# Nanobody substitutions against a DUF4102 domain-containing protein

The target is a DUF4102 domain-containing protein from Mesorhizobium sp.

Target sequence: MPLTDSACRAAKAENASKKLSDGGGLYLYVPPTGSKAWRMNYRFGGKQKTLSFGPYPRVTLADARALRENAKRALADGVDPAMIKGKTATGRMTASKPLPASGTPDRSRHGFPPMPSGC

Starting nanobody, numbered sequentially rather than by an antibody scheme: QVQLVESGGGLAKPGGSLRLSCVATGTDIDILESGWYRQAPGKDRELVAEIYFLGKTYYADSVKGRFTISRDDAKNAVYLQMSDLKSEDTAVYYCNIAVDDYESDEPGLKPYWGQGTRVTVSS

Modelled complex:
């Protein structure tokens, strides 16, 4: 089930950290002590990686969801979202040079456009 | 494995400046979350500043406008520039980082803490 703002606010951990999933690899990390933080697990180049989006509630659930969608767009373009730097909280990601495909074709399929412009 | 080397602490006069450094050594790592905490004698450890993915920064109200956190990803370093120091800034300062060890298939970040560097502000 997707998270709610009230679930994020109420979440507490006693002895071991908790992860509260919102789907797509996004979760709220809830430590026994310290700040709750938004993280996103993903895979790139065959490796398991993690993004950090910042602390709750300074980064809201809505902010974290927008950041997740930005990361997913970078992944669809063959770009590791960890390589993108700059301001992206409410804006567009700063474009970076994607790595050339290592023998893996893009999903430029006959009946599908490569990427809708409306990101 | 990750090791942290903290430096830059010491004695300062009120109104002075210090720059704390925290350098992670020993591996190919990505530092995704980092911050500086401090603990004055007889008080709880408190957050001073944080820097997150995409460069967002956050500061405790008591240090806003006087302290600046930054990082240098090429050096795996996190810095705290402290300006306009006050006696209430006297504390042991701790660097904290959360690291993505991408050689592991386990999701998540690993936390590491520095040993602490003392900052004393006195006339």
């Amino acid at each position: 089930m997707p998270l709610t703002d009230s679930a994020c606010r109420a979440a507490k951990a006693e002895n071991a950290s908790k992860k509260l999933s919102d789907g797509g690899g996004l979760y709220l990390y809830v430590p026994p002590t310290g700040s709750k933080a938004w993280r996103m697990n993903y895979r790139f180049g065959g490796k398991q990686k993690t993004l950090s989006f910042g602390p709750y509630p300074r980064v809201t659930l809505a902010d974290a969801r927008a950041l997740r969608e930005n990361a997913k767009r970078a992944l669809a373009d063959g770009v590791d979202p960890a390589m993108i730097k700059g301001k992206t909280a409410t804006g567009r990601m700063t474009a970076s040079k994607p790595l050339p495909a290592s023998g893996t074709p893009d999903r430029s399929r006959h009946g599908f456009p490569p990427m809708p412009s409306g990101c | 494995q990750v090791q942290l080397v903290e430096s830059g602490g010491g004695l300062a006069k009120p109104g002075g400046s210090l720059r704390l450094s925290c350098v992670a050594t020993g591996t190919d790592i990505d530092i995704l979350e980092s911050g500086w905490y401090r603990q004055a004698p007889g008080k709880d450890r408190e957050l001073v500043a944080e820097i997150y993915f995409l460069g967002k920064t956050y500061y405790a109200d008591s240090v806003k406008g006087r302290f600046t956190i930054s990082r240098d990803d090429a050096k795996n370093a996190v810095y705290l520039q402290m300006s306009d120091l006050k006696s209430e800034d006297t504390a042991v300062y701790y660097c904290n980082i959360a690291v993505d060890d991408y050689e592991s298939d386990e999701p998540g970040l690993k936390p590491y803490w520095g040993q602490g560097t003392r900052v004393t502000v006195s006339s």

Every structure and binding outcome described here is a computational prediction, not a measurement.

## Candidate 1: L32Q

L32Q, in CDR1, is predicted to strengthen binding greatly over the starting design. Leu32 only grazes target Thr50, Leu51 and Ser52. In a shifted pose, Gln32 rests against Leu51 and hydrogen-bonds to the Ser52 backbone. The amide probably helps by satisfying a backbone polar group, which a leucine side chain cannot do. This candidate becomes the reference, the design on which further substitutions are made.

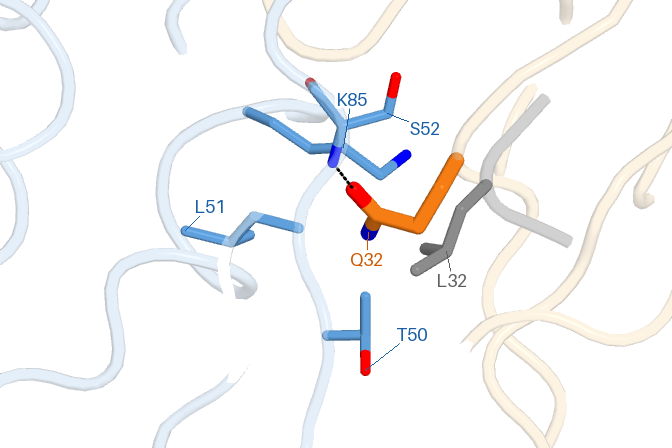
L32Q, with the old side chain in gray, the new one in orange, and target Thr50, Leu51, Ser52 and Lys85 in blue. Only one of the repeated predictions is pictured each time, with dashes for its possible hydrogen bonds; only those that persist from model to model count as bonds in the text.

## Candidate 2: E50Q and D100E

With E50Q in CDR2 and D100E in CDR3, predicted binding is essentially unchanged. Binder Gln50 loses the hydrogen bond to target Ser35, while Glu100 reproduces the aspartate's packing on target Lys49 and Thr50 and its bond to the Thr50 backbone. New contacts, such as binder Leu47 against target Gly34 and Ser35, may offset the loss. The reference stays.

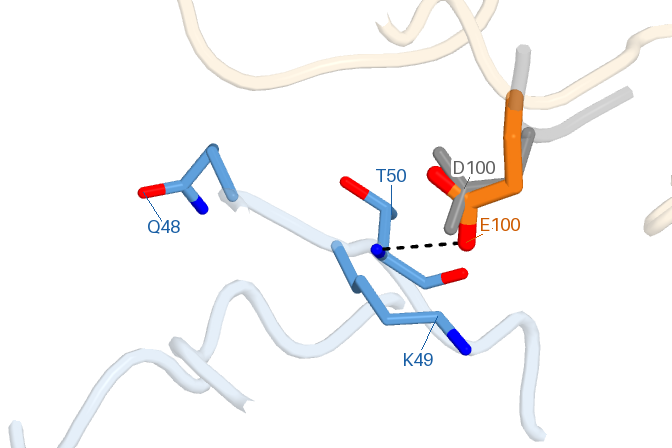
D100E beside target Gln48, Lys49 and Thr50.

## Candidate 3: L54E

The CDR2 substitution L54E is predicted to weaken binding. Leu54 brushes target Leu67, Lys85 and Ala89, and Glu54 is similarly marginal against Leu67 and Gly86. The pose moves and binder Asp100 stops packing on target Thr50, but the local contacts offer no clear cause. The candidate is dropped.

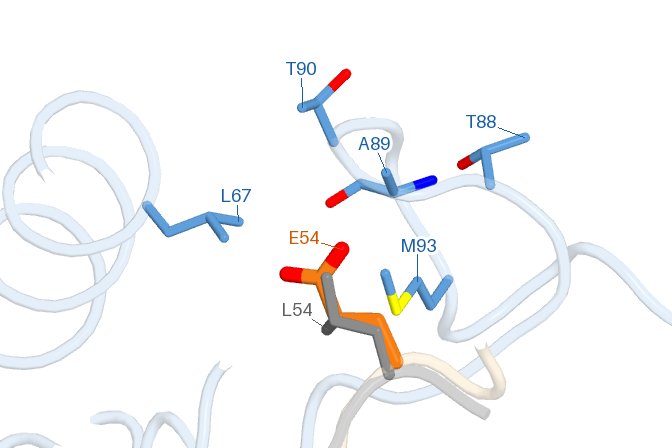
L54E near target Leu67, Thr88 and Ala89, with the old binder laid onto the new pose.

## Candidate 4: E33N and F53E

Together, E33N in CDR1 and F53E in CDR2 are predicted to destabilize the complex severely. In the reference, Glu33 forms a salt bridge with target Arg39 and a hydrogen bond with Ser52, while binder Phe53 lies against target Leu51, Ser52, Phe53 and Lys85. The candidate cannot be placed reliably and is discarded. Either the lost charge pair or a carboxylate facing partly nonpolar surface could be responsible.

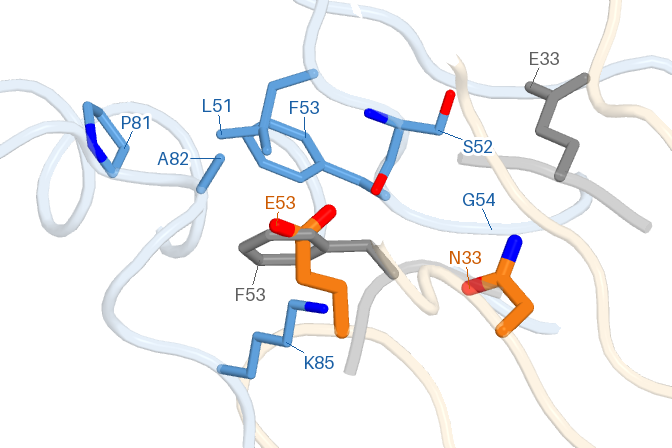
F53E and E33N, with target residues including Leu51, Ser52, Phe53 and Lys85.

## Candidate 5: L109P

Predicted binding is much weaker with L109P in CDR3. Like leucine, Pro109 contacts target Arg39 and Thr50, and it adds a backbone hydrogen bond to Arg39. However, the binder shifts, trading the packing of its Gln32, Glu33 and Asp100 on target Leu51, Ser52 and Lys49 for other contacts. The rigid ring may reshape the loop and disturb the wider fit. Leu109 stays.

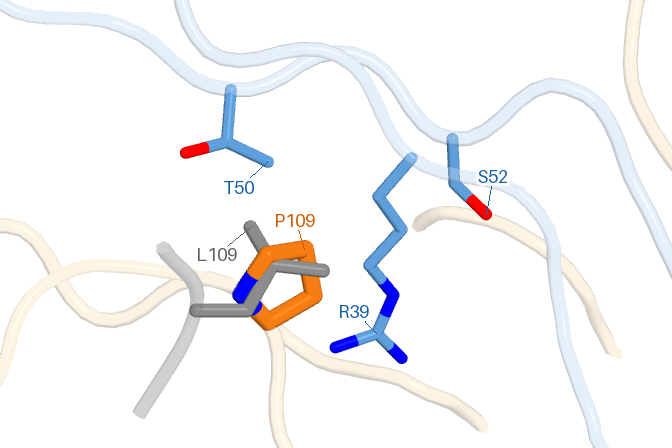
L109P next to target Arg39, Thr50 and Ser52.

## Candidate 6: Y52M and Y102K

Combining Y52M in CDR2 with Y102K in CDR3 is predicted to impair binding sharply. Met52 keeps the tyrosine's contacts with target Gly54 and Pro55 and also reaches Val59. Tyr102 had leaned on target Lys49, whereas Lys102 only skims target Lys47. A positive charge near these lysines is plausibly unfavorable, though its effect cannot be separated from that of Y52M. Neither is kept.

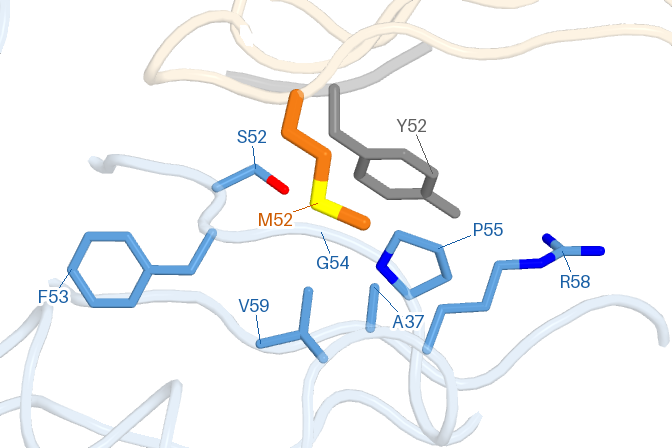
Y52M among target residues including Gly54, Pro55 and Val59.

## Candidate 7: L54H

L54H leaves predicted binding about the same. His54 exchanges the leucine's glancing contacts for equally faint ones with target Phe53 and Lys87, and binder Phe53 moves off target Lys85. Position 54 appears to contribute little in this pose, and the reference is retained.

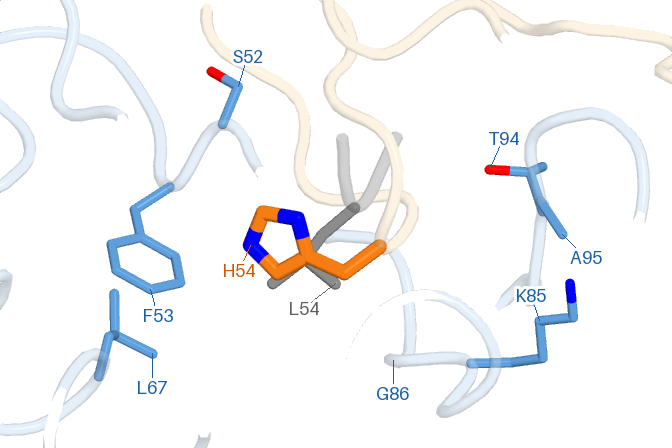
L54H with target residues including Phe53, Leu67, Lys85 and Gly86.

## Candidate 8: G108N

In CDR3, G108N is predicted to destabilize the complex. The Gly108 backbone hydrogen-bonds to target Thr50, which Asn108 hardly reaches. Binder Asp100 also loses its packing on target Lys49 and Thr50, although binder Asp28 gains a salt bridge to target Lys47. Glycine may permit a close approach or a loop conformation that a side chain hinders, and it stays.

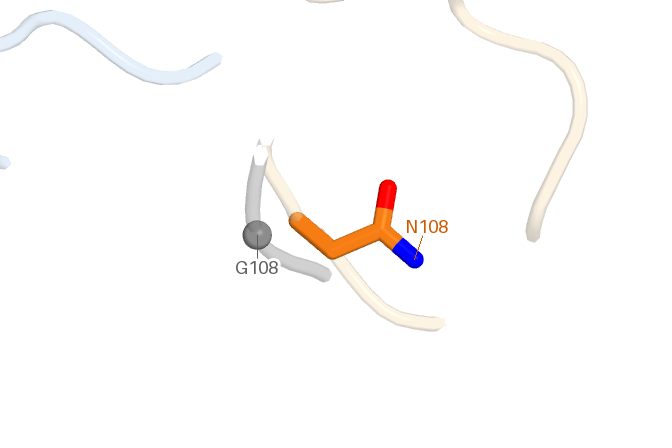
G108N, with the old binder laid onto the new pose and no target residue close enough to draw.

## Candidate 9: Y52S and G108F

With Y52S and G108F, predicted binding is far weaker. No dependable pose emerges, so the new contacts are unknown. Serine lacks the ring that covers target Gly54 and Pro55, and phenylalanine adds bulk where the binder backbone meets target Thr50. Either could account for the result, and both are discarded.

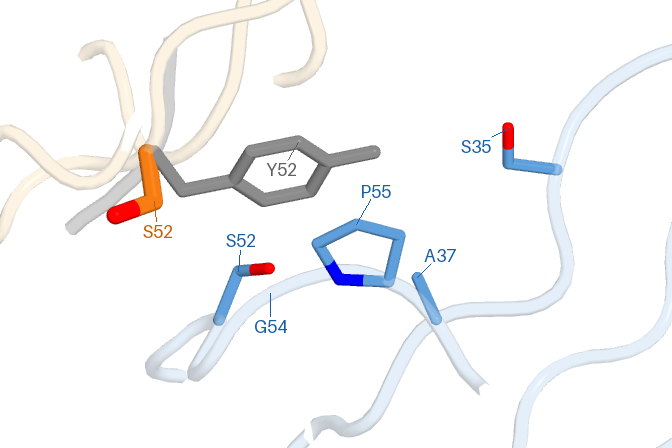
Y52S laid onto the earlier design's pose, near target Ser35, Gly54 and Pro55.

## Candidate 10: L109F

L109F is predicted to weaken binding greatly. Leu109 sits against target Arg39 and Thr50, but the phenylalanine variant has no trustworthy placement. The ring may be too large for that space. The reference stands.

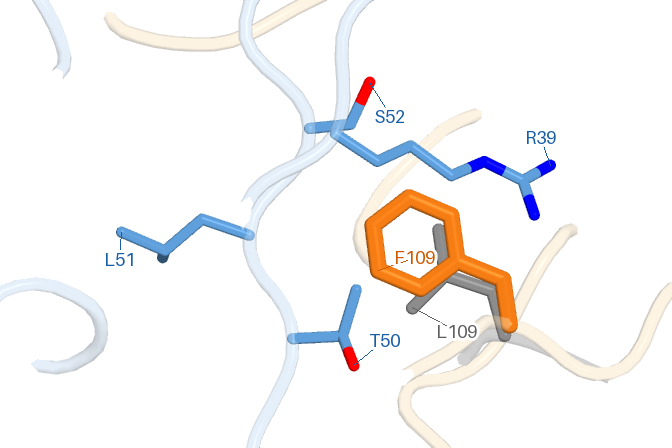
L109F laid onto the earlier design's pose, with target Arg39, Thr50, Leu51 and Ser52.

## Candidate 11: G108N and L109I

Pairing G108N with L109I is predicted to impair binding. Asn108 again loses the bond to target Thr50, while Ile109 retains the leucine's partners and adds target Ser52. As the pose moves, the salt bridge between binder Glu33 and target Arg39 breaks. G108N alone gives a similar outcome, so isoleucine neither rescues it nor clearly adds harm. The pair is dropped.

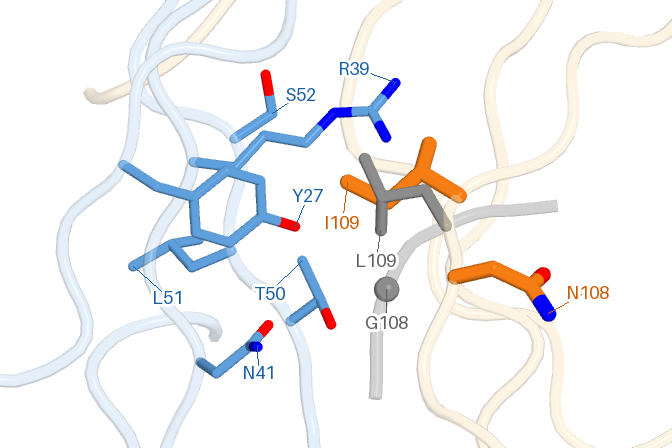
L109I and G108N, with target residues including Arg39, Asn41, Thr50 and Ser52.

## Candidate 12: Q32N, E33Q, D100F and E106D

Q32N and E33Q in CDR1, with D100F and E106D in CDR3, are predicted to destabilize the complex strongly. The binder adopts a different pose. The shorter Asn32 misses the target Ser52 backbone, and neutral Gln33 loses the salt bridge to target Arg39. Phe100 lies on target Arg39 and Thr50 without the aspartate's hydrogen bond, while binder position 106 has no lasting contact before or after. Several polar anchors vanish at once, so none can be singled out. Nothing is carried forward.

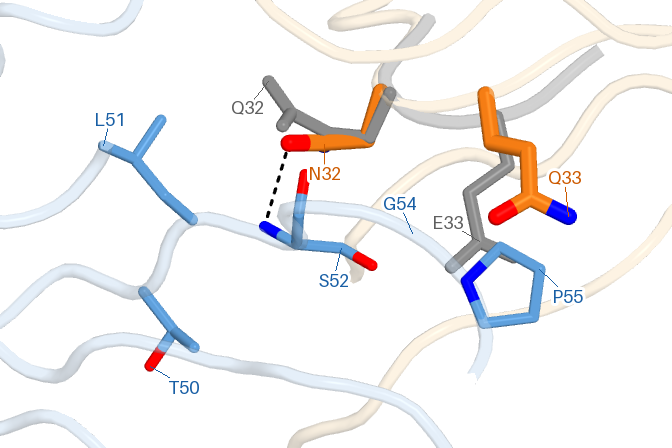
E33Q and Q32N near target Leu51, Ser52, Gly54 and Pro55, with the old binder laid onto the new pose.

## Candidate 13: Y52V

Predicted binding is weaker with Y52V alone. Where the tyrosine covers target Gly54 and Pro55, valine only grazes target Ser52, Phe53 and Gly54. New bonds from binder Tyr59 and Asp61 to target Arg58 do not make up the difference. This glycine and proline surface seems to suit a broad side chain, and Tyr52 remains.

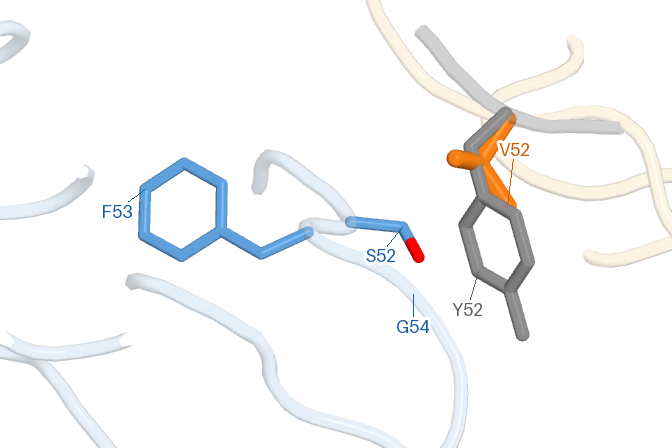
Y52V beside target Ser52, Phe53 and Gly54, with the old binder laid onto the new pose.

## Candidate 14: L54E, K56L, E103D and S104N

L54E and K56L in CDR2, with E103D and S104N in CDR3, are predicted to improve binding. Lys56 has no stable partner, whereas Leu56 settles against target Pro55 and Arg58. Asn104 turns the serine's faint contact with target Gln48 into a hydrogen bond to its backbone. Asp103 merely brushes Gln48, and Glu54 makes no persistent contact. The shifted pose also brings binder Tyr37 onto target Thr33 and bonds binder Glu50 to the target Ser35 backbone.

Leu56, which replaces a positive charge near an arginine with nonpolar surface, is a plausible contributor, as is Asn104, but neither is tested alone. All four substitutions enter the reference, including L54E, which is unfavorable by itself.

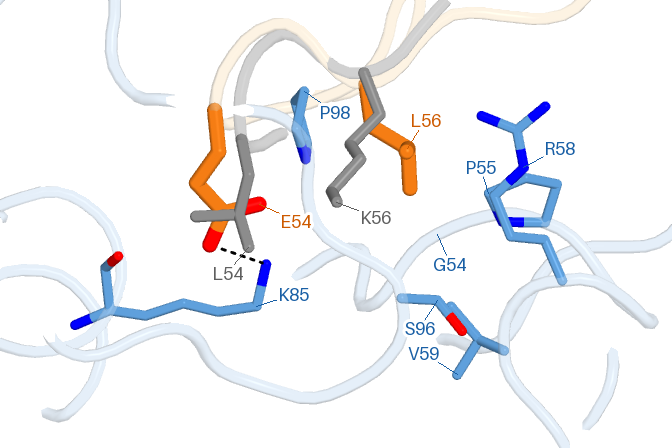
L54E and K56L near target Pro55, Arg58 and Lys85, with the old binder laid onto the new pose.

## Candidate 15: D100H

Against the updated reference, D100H is predicted to weaken binding sharply. His100 still touches target Lys49 but loses the aspartate's packing on Thr50 and its bond to that backbone. Binder Asn104 also releases target Gln48. Since glutamate preserves the position's contacts in candidate 2, a carboxylate seems well suited here, accepting a hydrogen bond beside a positively charged lysine. Asp100 stays.

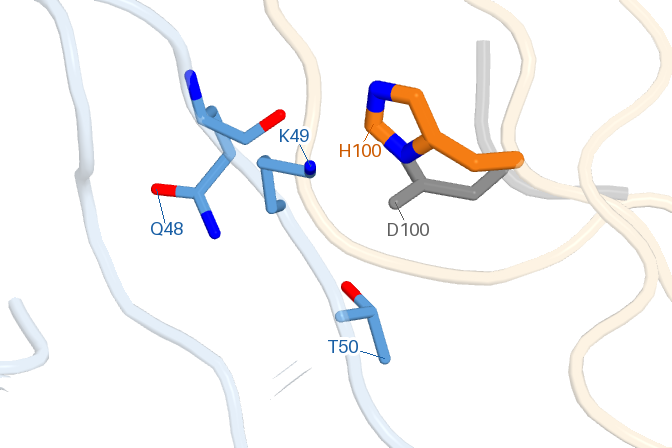
D100H beside target Gln48, Lys49 and Thr50.

## Candidate 16: F53L and E106D

F53L in CDR2 and E106D in CDR3 are predicted to stabilize the complex. Binder Phe53 rests on target Lys85, whereas Leu53 meets target Thr88. The neighboring Glu54 now hydrogen-bonds to the backbone of target Gly86, Lys87 and Thr88. The smaller leucine may let this target loop approach the carboxylate. Position 106 still has no steady partner, though an indirect effect cannot be excluded. Both substitutions join the reference.

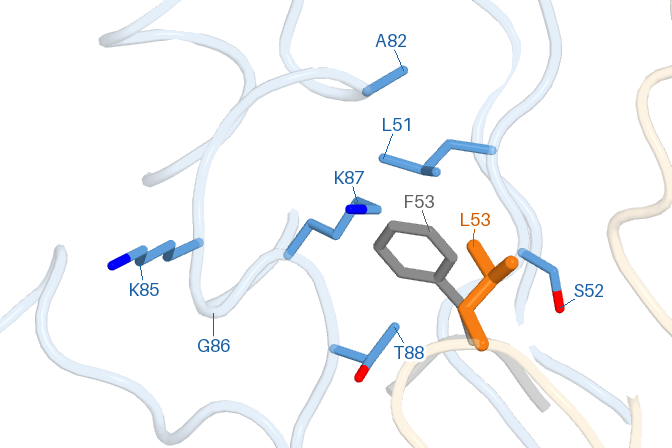
F53L with target residues including Lys85, Gly86, Lys87 and Thr88.

## Candidate 17: E50A and Y58R

With E50A and Y58R, both in CDR2, predicted binding is much weaker. Binder Glu50 bonds to both the side chain and backbone of target Ser35, which binder Tyr58 only skims. The candidate yields no reliable pose. Alanine cannot make those bonds, and arginine adds positive charge facing an already basic surface, so either may contribute. Neither is kept.

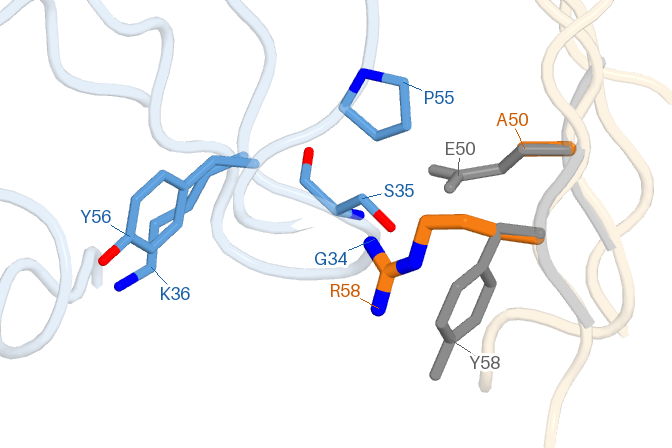
E50A and Y58R laid onto the earlier design's pose, near target Gly34, Ser35 and Lys36.

## The resulting design

Candidate 16 is the best overall, with predicted binding much stronger than at the start and a confidently modelled interface. It carries L32Q, F53L, L54E, K56L, E103D, S104N and E106D.

Final sequence: QVQLVESGGGLAKPGGSLRLSCVATGTDIDIQESGWYRQAPGKDRELVAEIYLEGLTYYADSVKGRFTISRDDAKNAVYLQMSDLKSEDTAVYYCNIAVDDYDNDDPGLKPYWGQGTRVTVSS

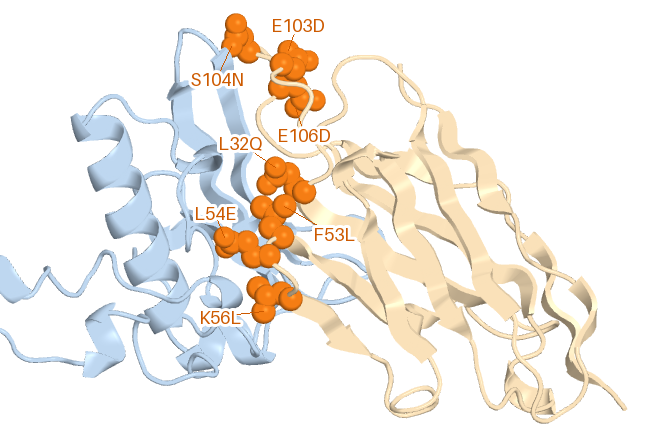
The whole final complex, with the target in pale blue, the binder in pale orange and side chains that differ from the start as orange spheres.

## What this target wants from a binder

The predictions favor polar groups that bond to the backbone of the target strand running through Gln48 to Ser52. The clearest cases are glutamine at binder position 32 and an acidic residue at 100, with Asn104 supported only in combination. Close by, they favor glycine at 108 and a medium-sized aliphatic residue, leucine, at 109. Binder Glu33 pairs with target Arg39, although its value is never isolated.

In CDR2, the models favor a broad Tyr52 over target Gly54 and Pro55, with Leu56 against target Pro55 and Arg58. Binder Leu53 and Glu54 engage the target loop from Gly86 to Thr88, but the glutamate finds these partners only after other substitutions. Binder Glu50 holds target Ser35, though glutamine is tolerated there in an earlier background alongside D100E.

Single substitutions argue against valine at binder position 52, histidine at 100, asparagine at 108, and proline or phenylalanine at 109. Less directly, the combined substitutions suggest that predicted binding suffers from neutralizing Glu33 or adding positive charge at 58 or 102, opposite a target surface rich in lysine and arginine.